The target is a glutaredoxin from Gammaproteobacteria, a member of a family of small thiol redox proteins. The site lies where helices meet a pair of strands and nearby loops, and the binder is an antibody Fv.

Target sequence: MPRYILDESKIHPRIQSTVENSFREVVEEVISMVEKEPVVVIGMAGNPNCKRACKILDKQKKAYRYVEYGSYLKEWRKRNALKMWTGWKTFPMVFIDGILIGGAEDLKKWGQGE

Starting Fv: VH: QVQLQQSGAELVKPGASVKISCKASGYTFIYARDNWVKQRPGKGLEWIGQIYPDDGDTNYNGKFKGKATLTADKSSSTAYMQFSSLTSEDSAVYFCARRVVSYEGLQFYWGQGTTLTVSS VL: DIQMTQTTSSLSASLGDRVSISCRASQDIDRYLNWYQQKPDGTVKLLIHYTAFLQSGVPSRFSGSGFGTDYSLTITNLEQEDIATYFCQQTLSFPYTFGAGTKLEIK

Co-folded model of the target and the binder:
Amino acid sequence: MPRYILDESKIHPRIQSTVENSFREVVEEVISMVEKEPVVVIGMAGNPNCKRACKILDKQKKAYRYVEYGSYLKEWRKRNALKMWTGWKTFPMVFIDGILIGGAEDLKKWGQGE
Amino acid sequence: QVQLQQSGAELVKPGASVKISCKASGYTFIYARDNWVKQRPGKGLEWIGQIYPDDGDTNYNGKFKGKATLTADKSSSTAYMQFSSLTSEDSAVYFCARRVVSYEGLQFYWGQGTTLTVSS
Amino acid sequence: DIQMTQTTSSLSASLGDRVSISCRASQDIDRYLNWYQQKPDGTVKLLIHYTAFLQSGVPSRFSGSGFGTDYSLTITNLEQEDIATYFCQQTLSFPYTFGAGTKLEIK
């Protein structure tokens, strides 16, 4: 069952441009990285699971692109846009070959053949 | 909605050149990789190479270097594969396959195939 | 080059059956493995990307699994439309090599 997204016909025309374009640039930046890099880890400063995800990949000797979008108080609007786009509400967001695997625990399970 | 349409069948003489096209409709030609695949009768599939339409970067199977040339026209959403110095070994069906990444995620499309016959 | 081996060239099964098609890589391919379906009319489509991720519009009776060098495609509740040749392909490193294919037929 696809996740709920409010239909465009239910958005007042006055705000439609704002809704459509809210932080589009950061989403497009991540899409570009995901296209170009086999493994992308999207994180935030001070999050232990972002470090854990990178350690898992380091132990597997896998190359990856790590990109950080601020900390708790910085760049939260960019992080919110990424959460709204993916539906994944926490960091890290780990992408492998264009697939959102999830966070650090999901990456660990995937790496174990699950 | 998205369709890949390849150019029609080709019957050519040995030594000739041919250019096969692969055109998409229904979306903007960005963040894509165009792959080309060869299939001879009774044989499996062979990867020829890929092109990134955004910057024109290419990667070739060494077996096809110097034989195949991949190009793309971003404005028309069309990828091309040109063969030169054709021999009977080049008679096959050729597919284009396009990998697209967008805000809707990762999507893959295949063309219908183009039959190339090289005959004296 | 990484070689992909599908040891079964042809497989016969009955409607409603469960079948599995194997694919083995000559080295660890880190789950970078796709499955393709080629219908008798020659048309090709991707079924499964990156070992296990089903493409949109592909019936849920198709699934993929694998790790390291050993991978499989499973079809449950086999239907007439599933008559096709199935190819695996590694996408870890160039050239992106294919298996020789497994032809699925109905008894």

Numbering is sequential along each chain, and residues without a heavy-chain or light-chain label are the target's. The site includes the helix carrying Ile31 and Glu35, the turn from Ile96 through Asp97 to Ile99, and the C-terminal stretch from Trp110. Every structure and binding effect here is computed, and none is measured. Each mutant is made from, and compared with, the parent, meaning the best design so far.

## Mutant 1

The predicted binding call for heavy-chain L106Q with light-chain R31M and H49N is a large loss. In the parent, heavy-chain Leu106 rests on Gly98, light-chain Arg31 hydrogen-bonds to the Trp110 backbone, and light-chain His49 hydrogen-bonds to Asp97. Methionine cannot replace arginine as a donor, and asparagine may be too short, but the mutant has no reliable pose to check.

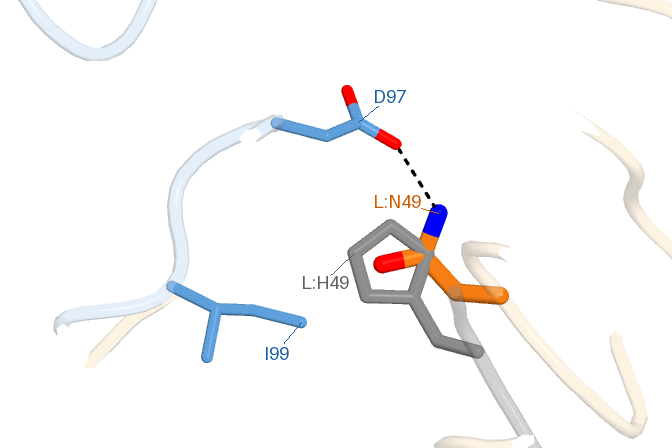
Light-chain H49N near Asp97 and Ile99, with the old side chain gray, the new one orange and target residues blue. The close-ups each come from a single predicted structure, whose polar contacts are dashed; the description keeps to bonds found in a majority of the models.

## Mutant 2

Light-chain A52N is predicted to render the binder far less sticky toward the target. The parent's alanine sits against Trp110. A larger, polar amide may fit poorly among these particular neighbors, though the complex is too uncertain to show it.

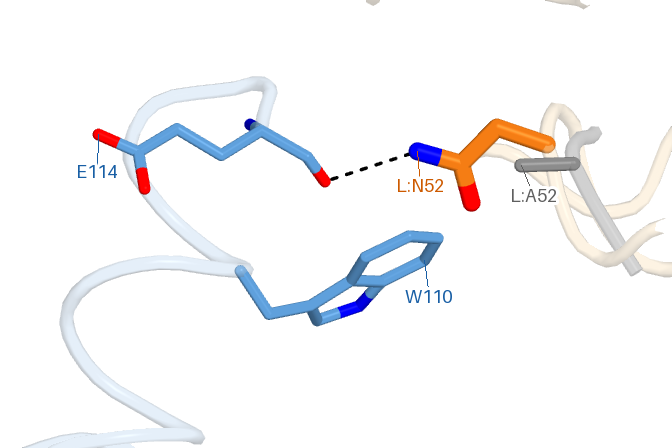
Light-chain A52N beside the target's Trp110 and Glu114.

## Mutant 3

With heavy-chain R33N and light-chain R31Q and F53I installed, expect a much inferior binder. Heavy-chain Arg33 pairs with Glu35, light-chain Arg31 contacts Trp110 and Gly113, and light-chain Phe53 covers Ile99, Ile101 and Trp110. The edits remove positive charges and a flat ring together, and without a trustworthy pose I can't divide the blame.

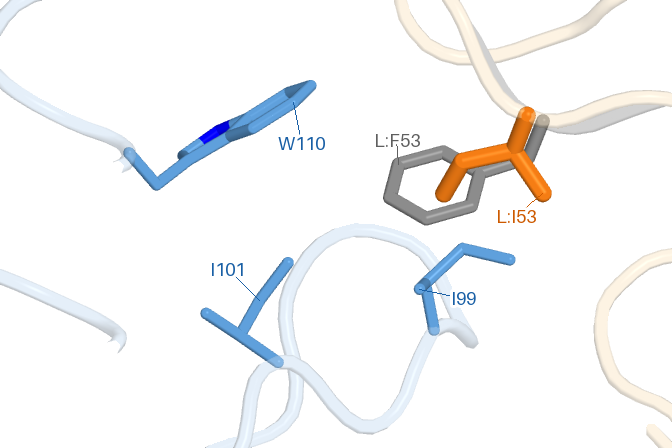
Light-chain F53I laid onto the parent's pose, with Ile99, Ile101 and Trp110.

## Mutant 4

Looking at heavy-chain Y31H and R99S with light-chain T91R, the computed verdict is strongly unfavorable. Heavy-chain Tyr31 lies on Ile31 and Ser32, while heavy-chain Arg99 forms salt bridges to Glu35 and Asp97, which serine cannot do. Light-chain Thr91 only grazes Asp97, and an arginine there apparently fails to compensate. The binding mode is unresolved.

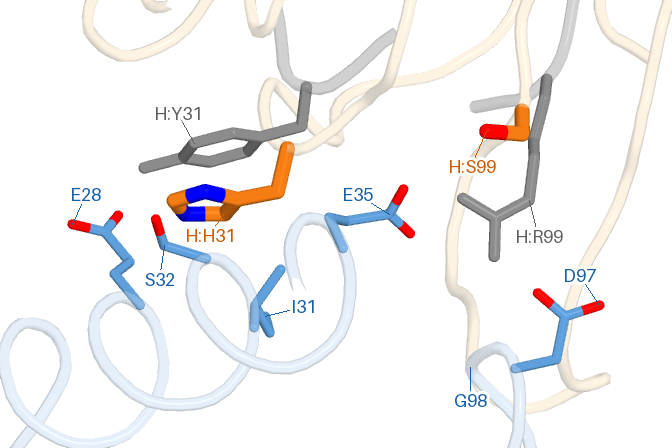
Heavy-chain Y31H and R99S near Ile31, Ser32, Glu35 and Asp97.

## Mutant 5

Flag on heavy-chain R33N and V101A with light-chain D30W: a large predicted affinity loss. No dependable pose emerges. The edits take away heavy-chain Arg33's salt bridge to Glu35 and light-chain Asp30's to Lys62, and trim the valine that fits against Ile31 and Glu35. Any of these could contribute.

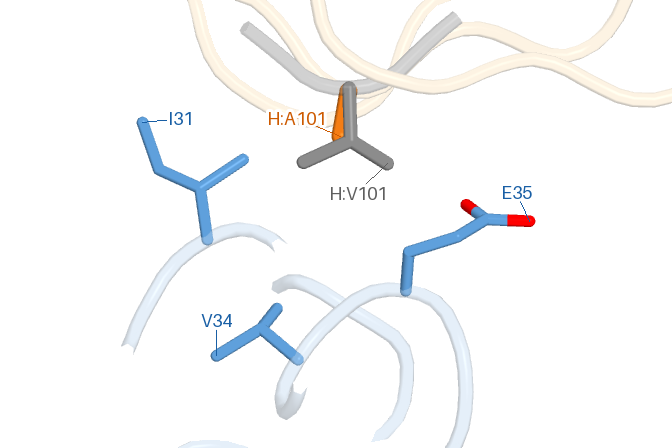
Heavy-chain V101A laid onto the parent's pose, with Ile31, Val34 and Glu35.

## Mutant 6

The modelled call for light-chain F53H alone is a large loss. Phenylalanine spans the greasy patch of Ile99, Ile101 and Trp110. The smaller, more polar histidine probably covers it less well in this parent, although the mutant cannot be placed with confidence.

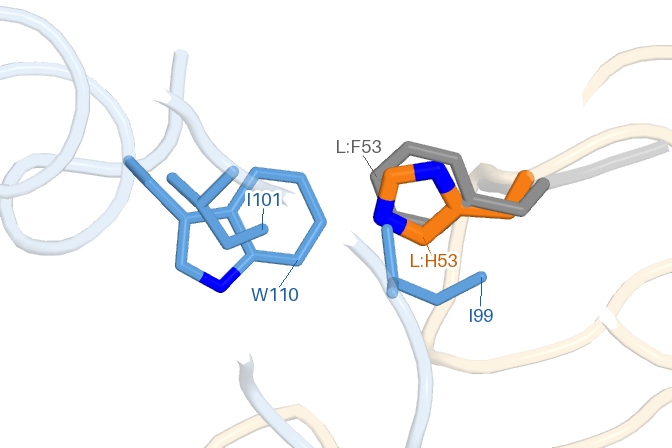
Light-chain F53H laid onto the parent's pose, with Ile99, Ile101 and Trp110.

## Mutant 7

Heavy-chain R33M and D54S with light-chain F53H render the binder far less sticky in the prediction, with no settled pose. Methionine lacks heavy-chain Arg33's charge for Glu35, and heavy-chain Asp54 has no lasting target contact to lose. Since light-chain F53H is already costly alone, we learn little about its companions.

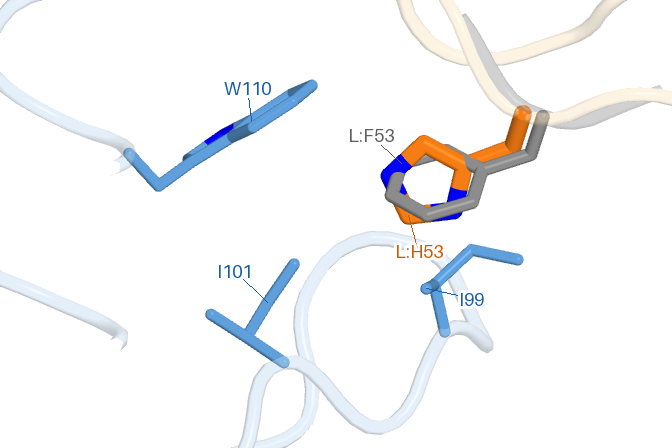
Light-chain F53H overlaid on the parent's pose beside Ile99, Ile101 and Trp110.

## Mutant 8

With heavy-chain Y31A and R99Y and light-chain Y50K installed, the binder is expected to prove far inferior. The heavy chain gives up its ring on Ile31 and Ser32 and an arginine facing Glu35 and Asp97. Light-chain Tyr50 nestles among Ile96, Asp97, Ile99 and Trp110, a largely nonpolar spot where lysine may be hard to bury. The pose is too doubtful to say more.

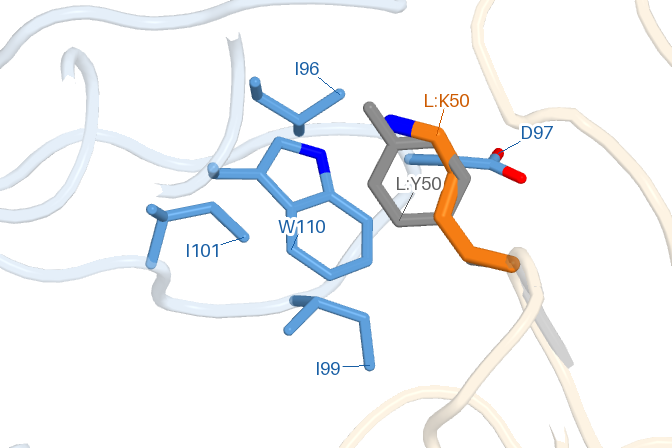
Light-chain Y50K laid onto the parent's pose, with Ile96, Asp97, Ile99 and Trp110.

## Mutant 9

Looking at light-chain Y32F, the predicted verdict is neutral. Tyrosine contacts Asp97, and phenylalanine also reaches Pro38 and Ile96, while light-chain Ala52 slips off Trp110. The hydroxyl looks dispensable, but the parent stays unchanged.

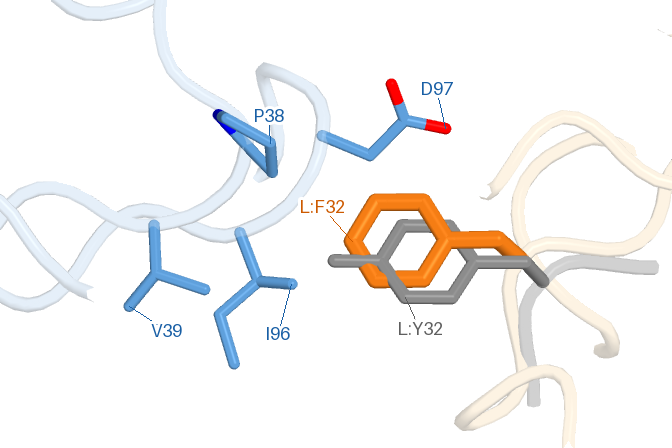
Light-chain Y32F with Pro38, Val39, Ile96 and Asp97.

## Mutant 10

Flag on heavy-chain Y52F with light-chain A52G and T91W: a steep predicted drop in affinity. In the parent, heavy-chain Tyr52 brushes Glu35, light-chain Thr91 brushes Asp97, and light-chain Ala52 meets Trp110. Tryptophan could crowd the interface and glycine could loosen its loop, but no convincing pose supports either guess.

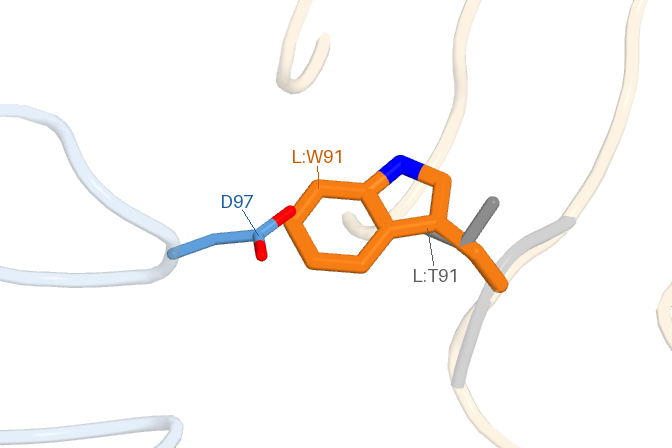
Light-chain T91W laid onto the parent's pose near Asp97.

## Mutant 11

The computed call for heavy-chain V101I with light-chain D30S and Y32F is a large loss, and the pose is uncertain. Light-chain Y32F is neutral alone, so suspicion falls on the lost salt bridge to Lys62, the extra bulk against Ile31 and Glu35, or the combination.

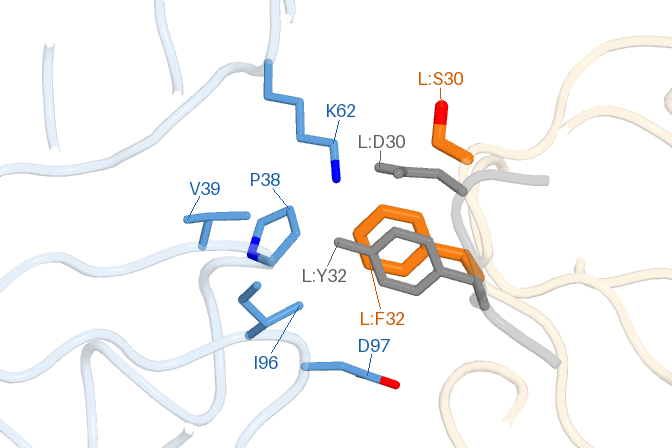
Light-chain Y32F and D30S with Pro38, Lys62, Ile96 and Asp97.

## Mutant 12

Light-chain Y32F, Y50L and F53H together are predicted to render the binder stickier. Light-chain Phe32 again reaches Pro38 and Ile96. Light-chain Leu50 keeps tyrosine's packing on Ile96, Asp97, Ile99 and Trp110 but drops its hydrogen bond to Trp110, and light-chain His53 retains only Ile99. Elsewhere, heavy-chain Tyr52 settles onto Glu35, heavy-chain Arg99 loses its salt bridge to Glu35, and light-chain Ala52 leaves Trp110.

Alone, light-chain Y32F is neutral and F53H is damaging, so context matters. Perhaps the compact leucine lets its neighbors seat differently, but it is never tested alone. All three edits carry forward into the new parent.

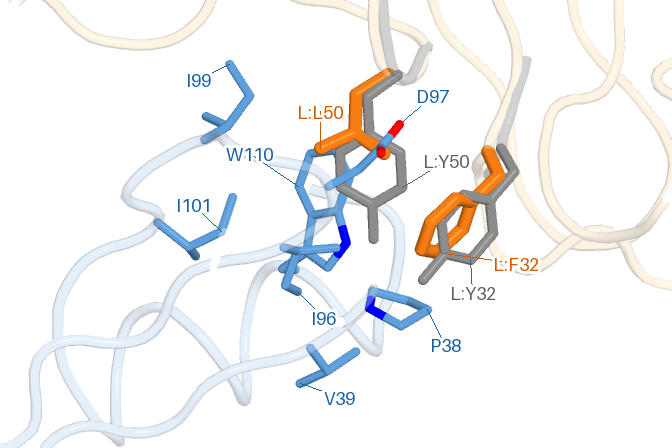
Light-chain Y50L and Y32F with Pro38, Ile96, Asp97, Ile99 and Trp110.

## Mutant 13

With heavy-chain Y52F and D54S and light-chain A52N installed, the model expects a superior binder. Heavy-chain Phe52 adds Lys36 to its contact with Glu35. Heavy-chain Ser54 stays off the target, but heavy-chain Asp55 and Asp57 now form salt bridges to Lys36, suggesting a better-seated loop. Heavy-chain Arg99 packs against Asp97, while light-chain His49 loses its hydrogen bond to that side chain.

Light-chain Asn52 regains contact with Trp110. This edit is very costly in mutant 2, so the remodelled neighbors may now accommodate it. The credit is shared, and all three edits join the parent.

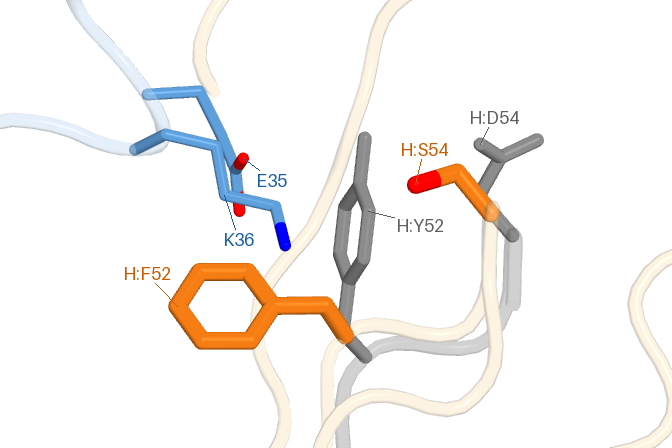
Heavy-chain Y52F and D54S with Glu35 and Lys36.

## Mutant 14

Looking at heavy-chain Y103R with light-chain R31T and L50Y, the modelled verdict is strongly unfavorable, with no credible pose. Threonine is probably too short for light-chain Arg31's hydrogen bonds to the Trp110 and Glu114 backbones, and the restored tyrosine may no longer fit the leucine's place. Heavy-chain Tyr103 binds Trp85 through its own backbone, so that edit's effect is unclear.

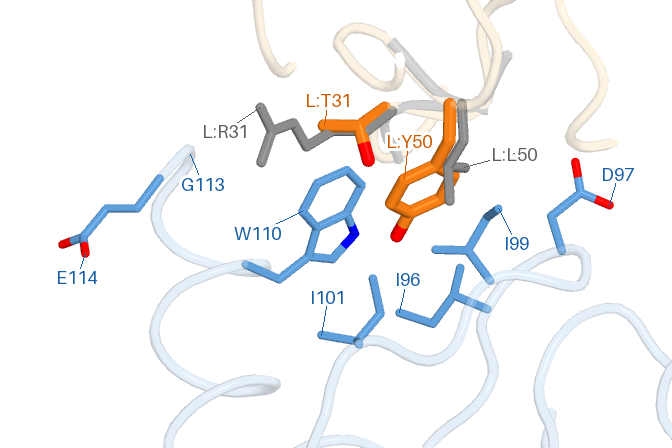
Light-chain L50Y and R31T laid onto the parent's pose, with Ile96, Ile99, Trp110 and Glu114.

## Mutant 15

Flag on heavy-chain P53F: a predicted affinity gain. Neither proline nor phenylalanine holds a contact with the target, so the interface doesn't explain it. Replacing proline might reshape the loop facing Lys36. The edit is kept in the parent.

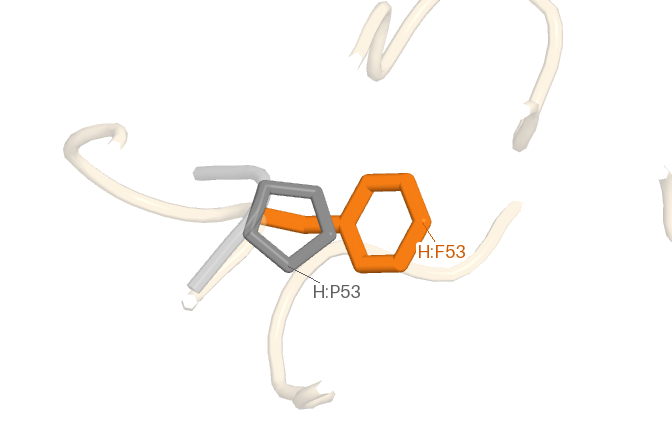
Heavy-chain P53F, with no target residue close enough to draw.

## Mutant 16

The predicted call for heavy-chain F52L and Y103L with light-chain D30S is a loss. Heavy-chain Leu52 keeps Glu35 but loses Lys36, as does heavy-chain Asp57, and light-chain Ser30 cannot form aspartate's salt bridge to Lys62. Heavy-chain Arg99's packing on Asp97 and light-chain Asn52's on Trp110 also go.

Heavy-chain Leu103 preserves the backbone bond to Trp85 and adds Ile31, and heavy-chain Arg33 bonds to the Lys36 backbone. These additions apparently don't offset the weaker hold on the target's lysines.

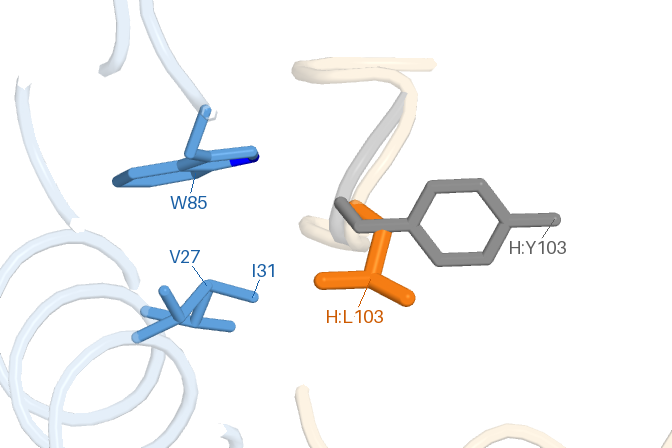
Heavy-chain Y103L with Val27, Ile31 and Trp85.

## Mutant 17

Heavy-chain L106P with light-chain R31Q and N52S leaves the binder about as sticky as the parent, by prediction. Heavy-chain Pro106 adds Ile99 to Gly98. Light-chain Gln31 keeps Trp110 but releases Gly113 and Glu114, while light-chain Ser52 and His53 lose Trp110. Light-chain His49 shifts its hydrogen bond from Asp97's backbone to its side chain, and heavy-chain Arg99 trades packing on Asp97 for a bond to the Val34 backbone. The changes seem to cancel, and none is carried forward.

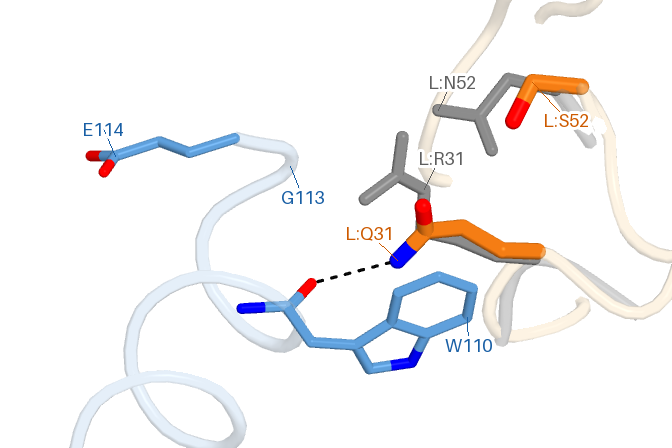
Light-chain R31Q and N52S with Trp110, Gly113 and Glu114.

## The resulting design

Mutant 15 is the overall best, predicted to bind far better than the start and with a confidently modelled interface. It carries heavy-chain Y52F, P53F and D54S and light-chain Y32F, Y50L, A52N and F53H.

Final Fv: VH: QVQLQQSGAELVKPGASVKISCKASGYTFIYARDNWVKQRPGKGLEWIGQIFFSDGDTNYNGKFKGKATLTADKSSSTAYMQFSSLTSEDSAVYFCARRVVSYEGLQFYWGQGTTLTVSS VL: DIQMTQTTSSLSASLGDRVSISCRASQDIDRFLNWYQQKPDGTVKLLIHLTNHLQSGVPSRFSGSGFGTDYSLTITNLEQEDIATYFCQQTLSFPYTFGAGTKLEIK

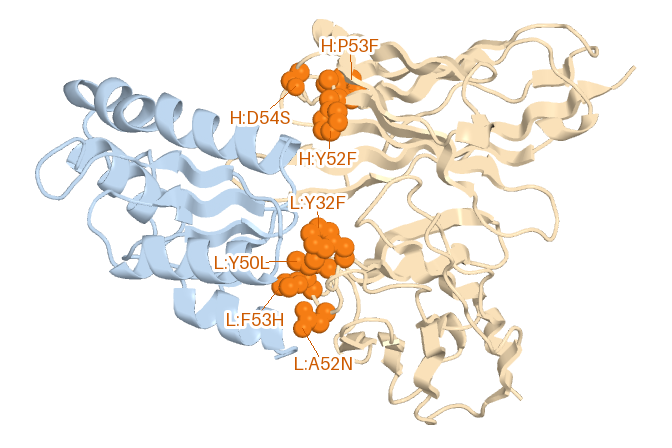
The whole final complex, with the target pale blue, the binder pale orange and side chains that differ from the start as orange spheres.

## What this target wants

Around Asp97, the predictions favor a positive charge at heavy-chain Arg99 and a hydrogen-bonding partner at light-chain His49, flanked by nonpolar packing. Light-chain Phe32 covers Pro38 and Ile96, and light-chain Leu50 sits among Ile96, Ile99 and Trp110. Light-chain Asn52 and His53 are favored only in company with other edits. The C-terminal stretch takes a long donor at light-chain 31, arginine or possibly glutamine, with light-chain Phe67 alongside.

On the helix, the models favor heavy-chain Tyr31 and Val101 against Ile31, heavy-chain Arg33 at the Glu35 backbone, and a ring at heavy-chain 52 across Glu35 and Lys36. The lysines are best met by acids: heavy-chain Asp55 and Asp57 for Lys36, and light-chain Asp30 for Lys62. Heavy-chain Phe53 helps for no visible reason.

The predictions argue against removing heavy-chain Arg33, heavy-chain Arg99 or light-chain Asp30, putting lysine at light-chain 50, or adding bulk at light-chain 91. Each of those warnings comes from combined edits, so none isolates a single residue.